Researcher: How does an antibody grip a helical surface where charged lysines lie beside leucines and aromatic rings? The target is an eL8/eL30/eS12/Gadd45 domain-containing ribosomal protein from Lactobacillales.

Target sequence: MSKYVKYLQLMGLAQRAGKLLSGTEGVMKALRSGQVRLVIAAEDLSESARRNLEAKCQQANVAFMQLATSEEISQALGKKRSVLALTDQGFAKSFLKSKGHTTMQ

Starting Fv: VH: QVQLVQSGAEVKKPGASVKVSCKASGYDIEFLYIHWVRQAPGQGLEWIGEFFVFFGDTNYNEKFKSKATMTVDTSTNTAYMELSSLRSEDTAVYYCASGFIFGDGSGLAYWGQGTLVTVSS VL: DIQMTQSPSSLSASVGDRVTITCSASSSVKDLYWYQQKPGKAPKLLIYDTSNLASGVPSRFSGSGSGTDYTFTISSLQPEDIATYYCQQDDGDSYTFGQGTKVEIK

In silico complex, binder last:
């Protein structure tokens, strides 16, 4: 059972609300256009992919976090994904704010 | 459009407890942050705590951790705050207030009408 | 704990006057909100995230600031603006209100 169940449910909600972009290419494009409020990547992203993505987020002044596996994210979104972006400030704040579900480490 | 309707005024003796309700309508309460705020007569606003309903997380002002207990019943779309060991200093209007877990316009956009709790011997 | 200090605690001004209220934090804050409260009523959100007007709020209200110092302005005071105004900070852990500023018409 994933410790990220509530986060994965929130991802599904954001996608149904039209406030979530997914896929590395789409997220990179959205970062350049200033639409992105938060980038979330799977914990099992390769180190080089993580570093590249995090650097792009830093350049765009966009928050970055990792949670869950690519498989868990893919199941929540209904398609094969390891990277997503929130385009809505409220959803982004909600993901960042939930201490009880992000800091099990 | 969220509406928050609170329970009616209460008069209590010192040492008693009171439970104030806050019924949300217009949206599922799971989409809301629920805050509690008090205002003693002639005084300013004082934040008591926040309930992040979607995750079931509570965040209390340290001053109120031993005084207030916040709960939510999602099946009735209603938030509650229980105050224990009431003292005369707890006499105040108690508000519930909310914002969405999404969208612009963070902050407390929606407020209940307030519940007066009077503690007197 | 972040303490919020509003200045002044009260003021009296004429219709049409520019009114300025300040809010100072004991340490840097990220999110700042302004509320209006009329006697016997619940507070009403006017400004979120320092400078954004909430839905339906007249453009005579504005906010600015950063770090520890924030300003709320009514560009042309109207009779219906008689109220007490509160700032509130949100640092993710606490949601501290200022002590309030009572605004009256001369």
């Amino acid at each position: 059972m994933s410790k990220y169940v509530k986060y994965l449910q929130l991802m599904g909600l954001a996608q149904r609300a039209g406030k979530l972009l997914s896929g590395t290419e789409g997220v990179m494009k959205a970062l350049r256009s200033g639409q992105v409020r938060l980038v979330i990547a799977a914990e099992d992203l390769s180190e080089s992919a993580r570093r590249n993505l995090e650097a792009k987020c830093q350049q765009a002044n966009v928050a970055f976090m990792q949670l869950a596996t690519s498989e868990e994210i893919s199941q929540a979104l209904g398609k094969k994904r390891s990277v997503l972006a929130l385009t809505d400030q409220g959803f982004a704040k909600s993901f960042l704010k939930s201490k009880g579900h992000t800091t099990m480490q | 459009q969220v509406q928050l309707v609170q329970s009616g005024a209460e008069v209590k003796k010192p040492g008693a407890s009171v439970k104030v309700s806050c019924k949300a309508s217009g949206y599922d309460i799971e989409f809301l942050y629920i805050h509690w705020v008090r205002q003693a007569p002639g005084q300013g606003l004082e934040w008591i705590g926040e309930f992040f309903v979607f995750f079931g997380d509570t965040n209390y002002n340290e001053k109120f951790k031993s005084k207030a207990t916040m709960t939510v019943d999602t099946s009735t779309n209603t938030a509650y705050m229980e105050l224990s060991s009431l003292r005369s200093e707890d006499t105040a209007v108690y508000y519930c207030a909310s914002g969405f877990i999404f969208g612009d316009g963070s902050g407390l956009a929606y407020w209940g009408q307030g519940t007066l709790v009077t503690v007197s011997s | 704990d972040i303490q919020m200090t509003q200045s002044p605690s009260s003021l009296s001004a004429s219709v049409g006057d520019r009114v300025t209220i300040t809010c100072s934090a004991s340490s840097s804050v990220k999110d700042l909100y302004w509320y209006q409260q009329k006697p016997g009523k619940a507070p009403k959100l006017l400004i979120y995230d320092t400078s954004n007007l909430a839905s339906g709020v007249p453009s005579r209200f504005s906010g600015s600031g950063s770090g520890t110092d924030y300003t709320f302005t009514i560009s042309s005071l109207q009779p219906e603006d008689i109220a007490t105004y509160y700032c509130q900070q949100d640092d993710g852990d606490s949601y501290t209100f200022g002590q309030g500023t009572k605004v009256e018409i001369k």

Modeller: It has to accommodate both charge and nonpolar surface. All structures here are predictions, and every verdict on binding is computed from them, not measured. Numbering is sequential along each chain. Binder residues carry VH or VL, and the rest belong to the target.

Researcher: What does VH F54G do in CDR-H2?

Modeller: It scores below the starting design, our parent for now. VH F54 lies against K6 and L10, and its backbone hydrogen-bonds to K6. Glycine removes the ring and loosens the backbone, either of which could matter, but the variant cannot be placed reliably.

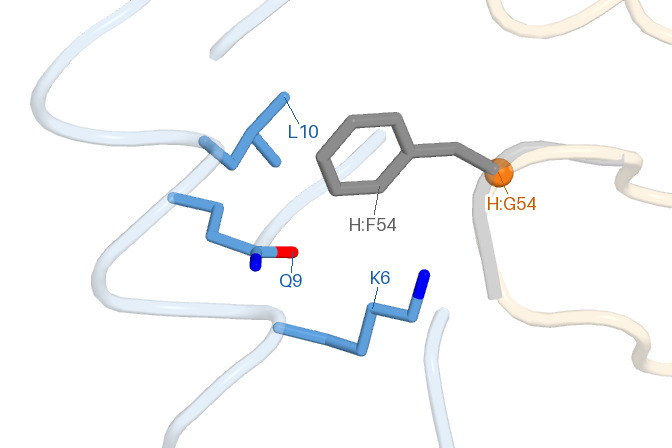
VH F54G is overlaid on the parent's pose near K6, Q9 and L10, with the old side chain gray, the new residue orange and the target blue. These views use one predicted model apiece and draw its polar contacts as dashes; the description keeps to bonds found in a majority of the models.

Researcher: And VH Y33N+F55Y?

Modeller: The pair is predicted to impair binding. VH Y33 hydrogen-bonds to S94 and rests against K97, while VH F55 touches K6, Y7, S98 and H101. Asparagine may be too short, or the added hydroxyl awkward to bury. The pose is uncertain, and neither replacement can be singled out.

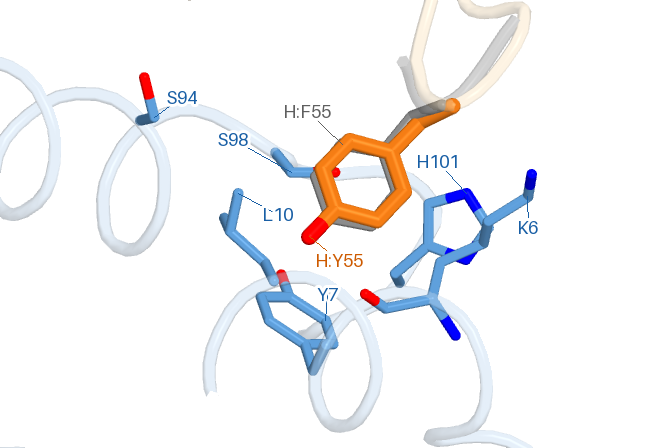
VH F55Y is overlaid on the parent's pose near K6, Y7, L10, S94, S98 and H101.

Researcher: What about VH Y33W in CDR-H1?

Modeller: That is a predicted loss. Tryptophan stays aromatic but is bulkier and lacks the hydroxyl for S94. No dependable pose emerges, so I can only infer that tyrosine's particular shape and polarity suit this spot.

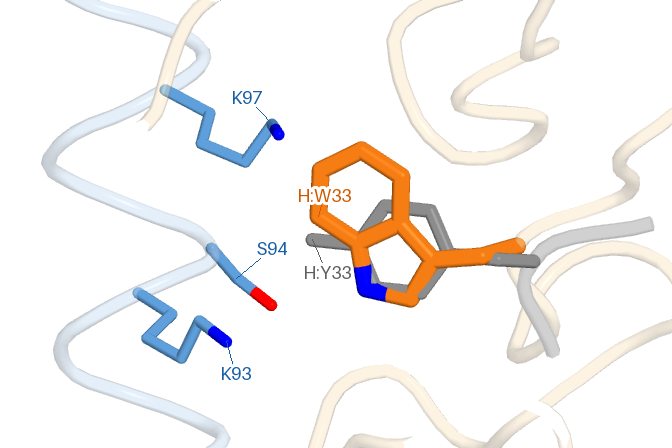
VH Y33W is shown with K93, S94 and K97.

Researcher: How does VL G92S fare in CDR-L3?

Modeller: It scores below the parent. The glycine only grazes K97, and the variant's placement is unclear, so the contacts do not explain the result.

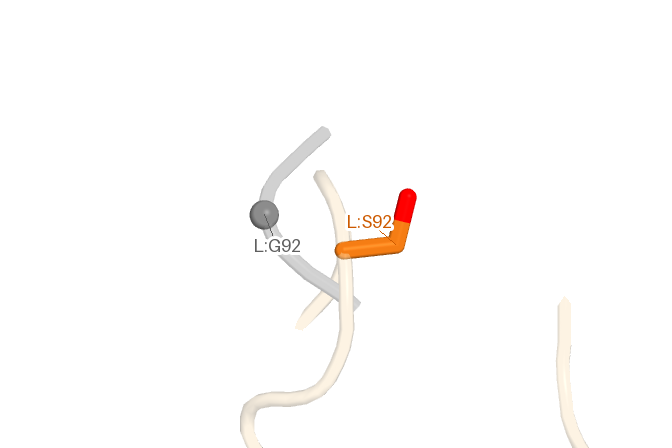
VL G92S is shown with no target residue near enough to draw.

Researcher: What happens with VH E30T+F52A?

Modeller: Predicted binding weakens. VH E30 just brushes K6, whereas VH F52 presses against S94. Losing the ring could leave a gap, but the design also loses a charge, and its geometry is unresolved.

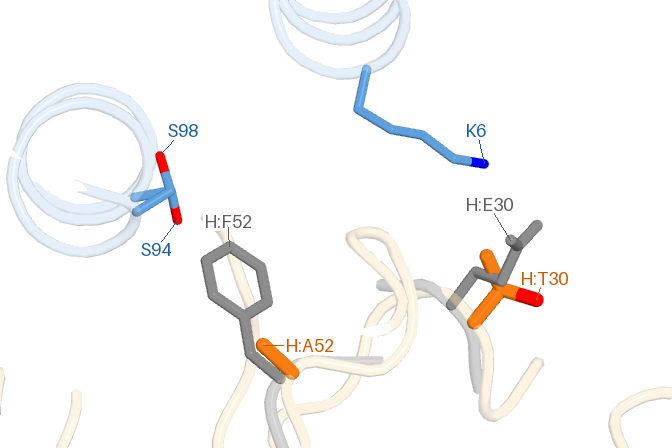
VH E30T+F52A is shown with K6, S94 and S98.

Researcher: And VH F55W+I101T?

Modeller: This design also scores below the parent, without a trustworthy pose. Tryptophan may crowd the space VH F55 occupies by K6 and Y7. In CDR-H3, VH I101 bonds to S94 through its backbone, which threonine could also do, though with less nonpolar bulk. Either replacement could be responsible.

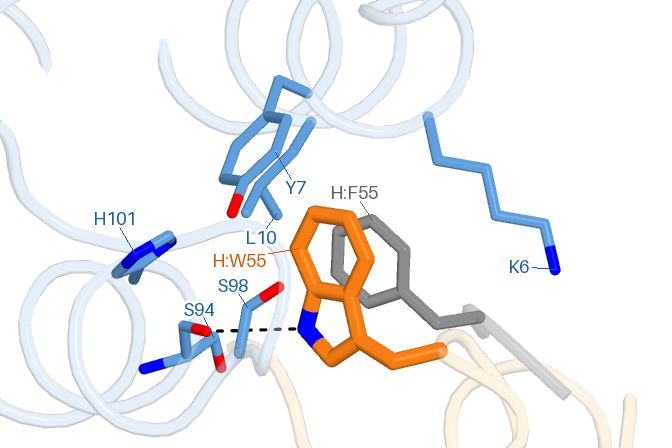
VH F55W is shown with K6, Y7, L10, S94, S98 and H101.

Researcher: What does VH F102E do in CDR-H3?

Modeller: It is predicted to improve binding and becomes the parent. The phenylalanine lay against F91. Glutamate keeps that contact and adds a salt bridge to K19, which apparently outweighs sitting near the negative D88. Elsewhere, the VH T58 backbone gains a hydrogen bond to K99, and VH F55 loses touch with H101.

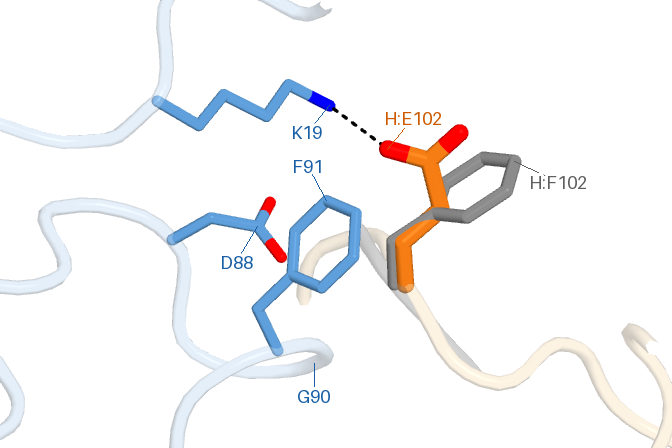
VH F102E is shown with K19, D88, G90 and F91.

Researcher: How about VH Y33N+T58Y?

Modeller: The predicted loss is large. Asparagine again removes the tyrosine serving S94 and K97, and a bulky ring at VH 58 might disturb the backbone bond to K99. With no credible pose, I cannot divide the cost between them.

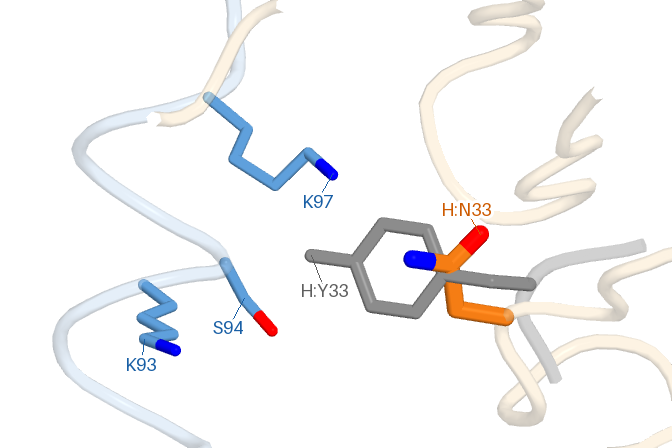
VH Y33N is shown with K93, S94 and K97.

Researcher: And VH T58V in CDR-H2?

Modeller: It scores level with the parent, which stays. Valine resembles threonine in shape but lacks its hydroxyl. The backbone bond to K99 disappears with nothing lasting in its place, suggesting that it contributes little.

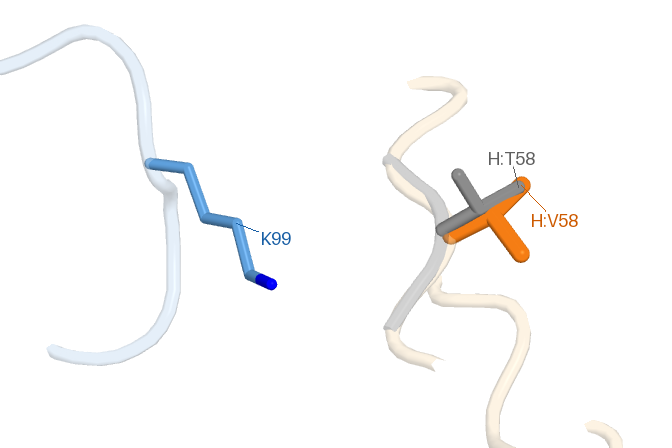
VH T58V is shown with K99.

Researcher: What does VH F52L do by itself?

Modeller: It is predicted to impair binding. In this parent the ring covers S94 and S98, while leucine touches K97 instead. Hydrogen bonds appear from VH Y33 to the S94 backbone and from VL Y33 to K93, yet do not compensate. A flat ring probably fits over the small serines better than a branched chain.

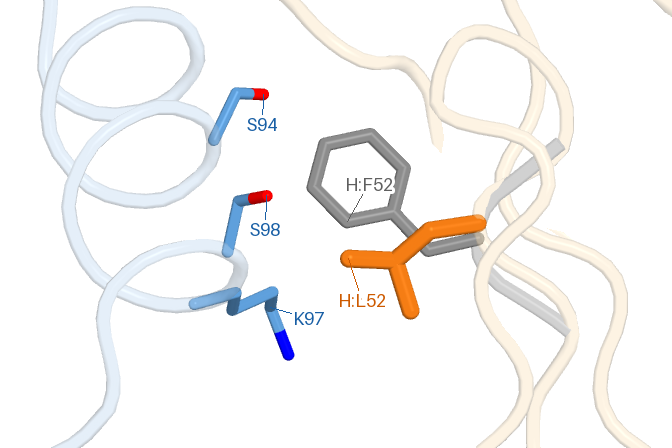
VH F52L is shown with S94, K97 and S98.

Researcher: What about reversing a CDR-H1 charge with VH E30R?

Modeller: Predicted binding is essentially unchanged, so the glutamate stays. It forms a salt bridge with K6 in this parent, and arginine finds no persistent partner. That bridge seems dispensable, perhaps because water competes for it.

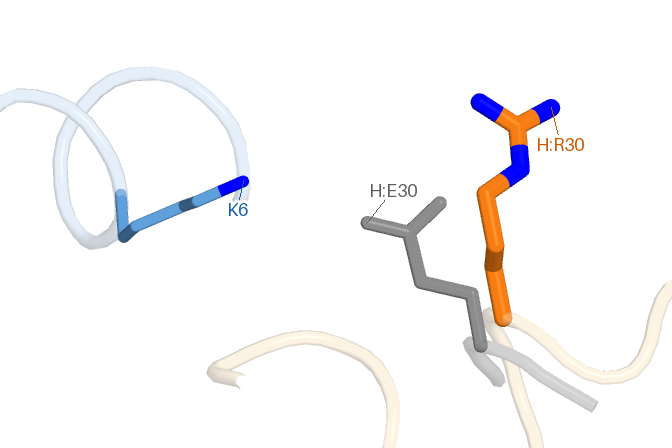
VH E30R is shown with K6.

Researcher: And VH F52L + VL Y33Q?

Modeller: Together they score far below the parent, and the pose is unreliable. The ring over S94 and S98 goes, as does a CDR-L1 tyrosine that only skims K93. Leucine alone costs less, so glutamine probably adds harm, perhaps by removing the K93 hydrogen bond that the tyrosine makes in the leucine-only design.

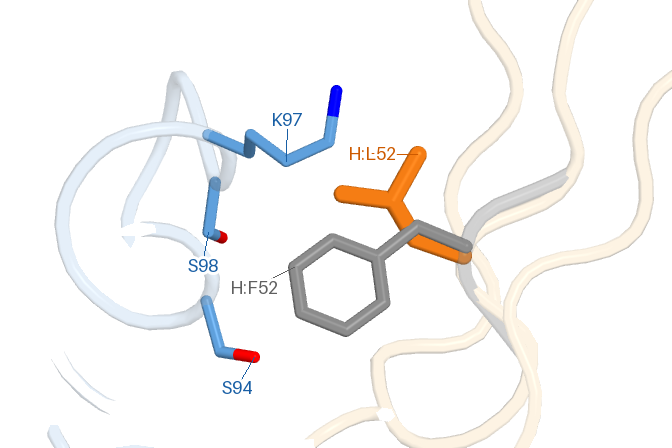
VH F52L is shown with S94, K97 and S98.

Researcher: What comes of VH S106T + VL G92L?

Modeller: A predicted gain, and both pass into the new parent. In CDR-H3, the serine had no consistent contact, but threonine meets K93. Where glycine grazed K97, leucine nestles against K93, L96 and K97. Lysine has a hydrocarbon stem, so leucine may supply nonpolar cover that the earlier serine at VL 92 could not. VL Y33 also gains a hydrogen bond to K93, while VH T58 loses its bond to K99. Neither replacement can take the credit alone.

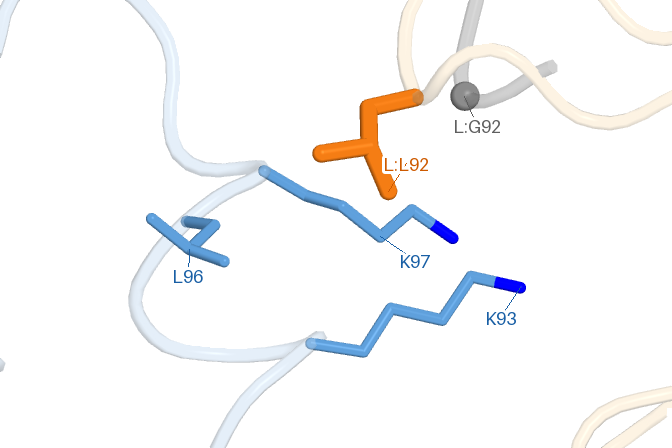
VL G92L is shown with K93, L96 and K97.

Researcher: And VH T58A?

Modeller: It scores about the same, and the parent is kept. Neither threonine nor alanine holds on to the target here. VH D104 is no longer close to the like-charged D88, but that brings no evident benefit.

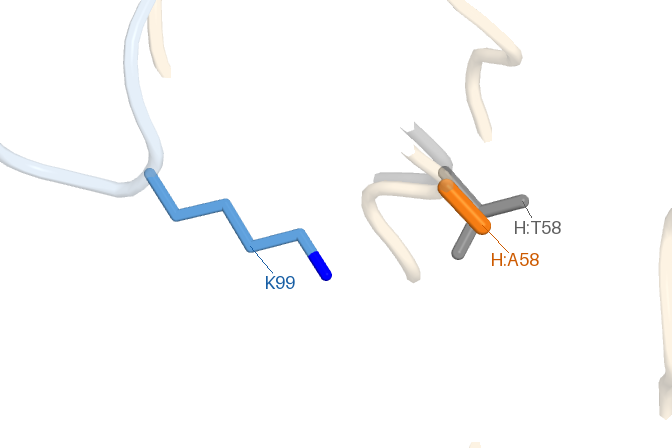
VH T58A is shown with K99.

Researcher: What does VL D31Y do in CDR-L1?

Modeller: It scores above the parent and is carried forward. Aspartate formed a salt bridge with K93, whereas tyrosine lies along both Q89 and K93. VH F54 also picks up contact with L13. Since VL D90 pairs with K93 too, covering the lysine's stem may be worth more than a second acid.

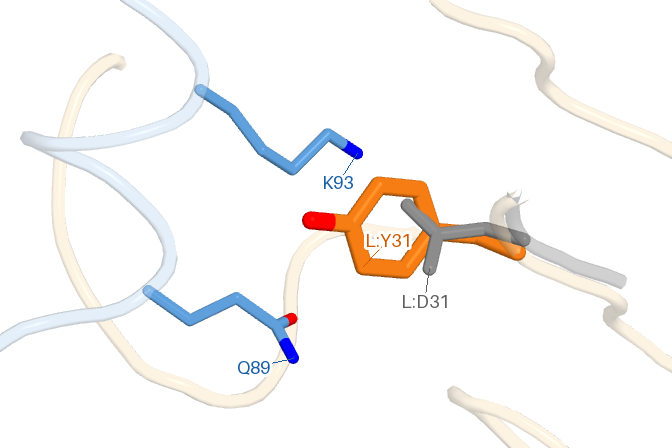
VL D31Y is shown with Q89 and K93.

Researcher: And VH F52D+T58V?

Modeller: That brings a large predicted loss, with no settled pose. VH T58 has no regular contact, and valine there was neutral in an earlier parent. Suspicion therefore falls on aspartate, which puts a small charged group where a ring covered S94, though it is not tested alone.

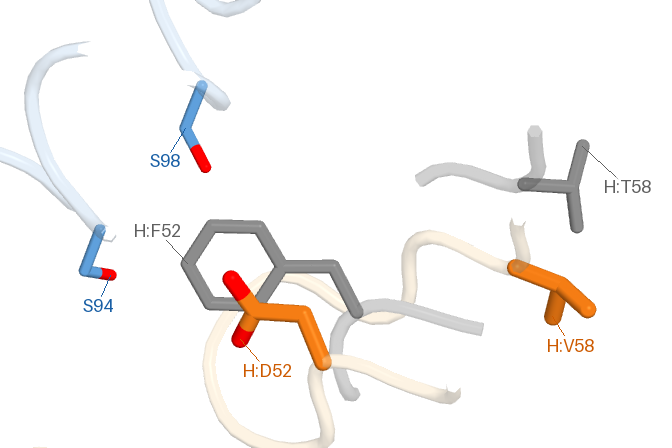
VH F52D+T58V is shown with S94 and S98.

Researcher: Which design comes out best overall?

Modeller: The one carrying VH F102E+S106T and VL D31Y+G92L. It scores far above the start, with moderate confidence in its predicted interface.

Final Fv: VH: QVQLVQSGAEVKKPGASVKVSCKASGYDIEFLYIHWVRQAPGQGLEWIGEFFVFFGDTNYNEKFKSKATMTVDTSTNTAYMELSSLRSEDTAVYYCASGFIEGDGTGLAYWGQGTLVTVSS VL: DIQMTQSPSSLSASVGDRVTITCSASSSVKYLYWYQQKPGKAPKLLIYDTSNLASGVPSRFSGSGSGTDYTFTISSLQPEDIATYYCQQDDLDSYTFGQGTKVEIK

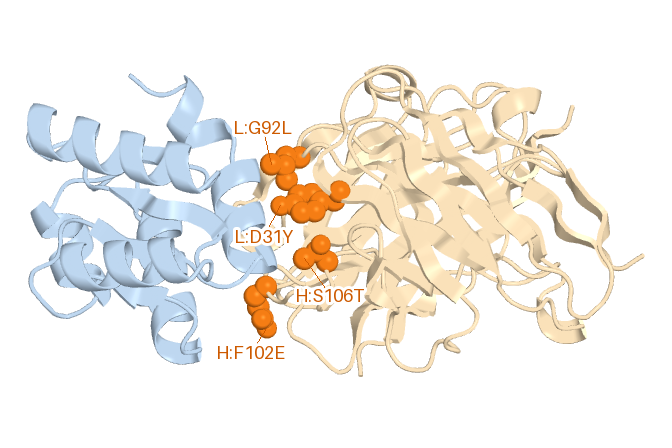
The final complex shows the target in pale blue, the binder in pale orange and the changed side chains as orange spheres.

Researcher: So what does this target want from a binder?

Modeller: The predictions favor an aromatic core: VH F54 against K6, Q9, L10 and L13, VH F52 over S94, and VH Y33 at S94 and K97. VH F55 lies alongside, although its replacements are only tested in pairs.

They also favor covering the helix from Q89 to K97, using tyrosine at VL 31 and, jointly, leucine at VL 92 and threonine at VH 106, with VL Y33 bonding to K93.

Acids help selectively. Glutamate at VH 102 reaches K19 while staying against F91. VH E50, VL D90 and VL D93 pair with K97, K93 and K99 respectively, but remain untested. VH 30 tolerates charge reversal, and VH 58 accepts valine or alanine.

The predictions argue against stripping out the core rings, enlarging VH Y33 to tryptophan, placing serine at VL 92, or assuming that every lysine is best met with another acid.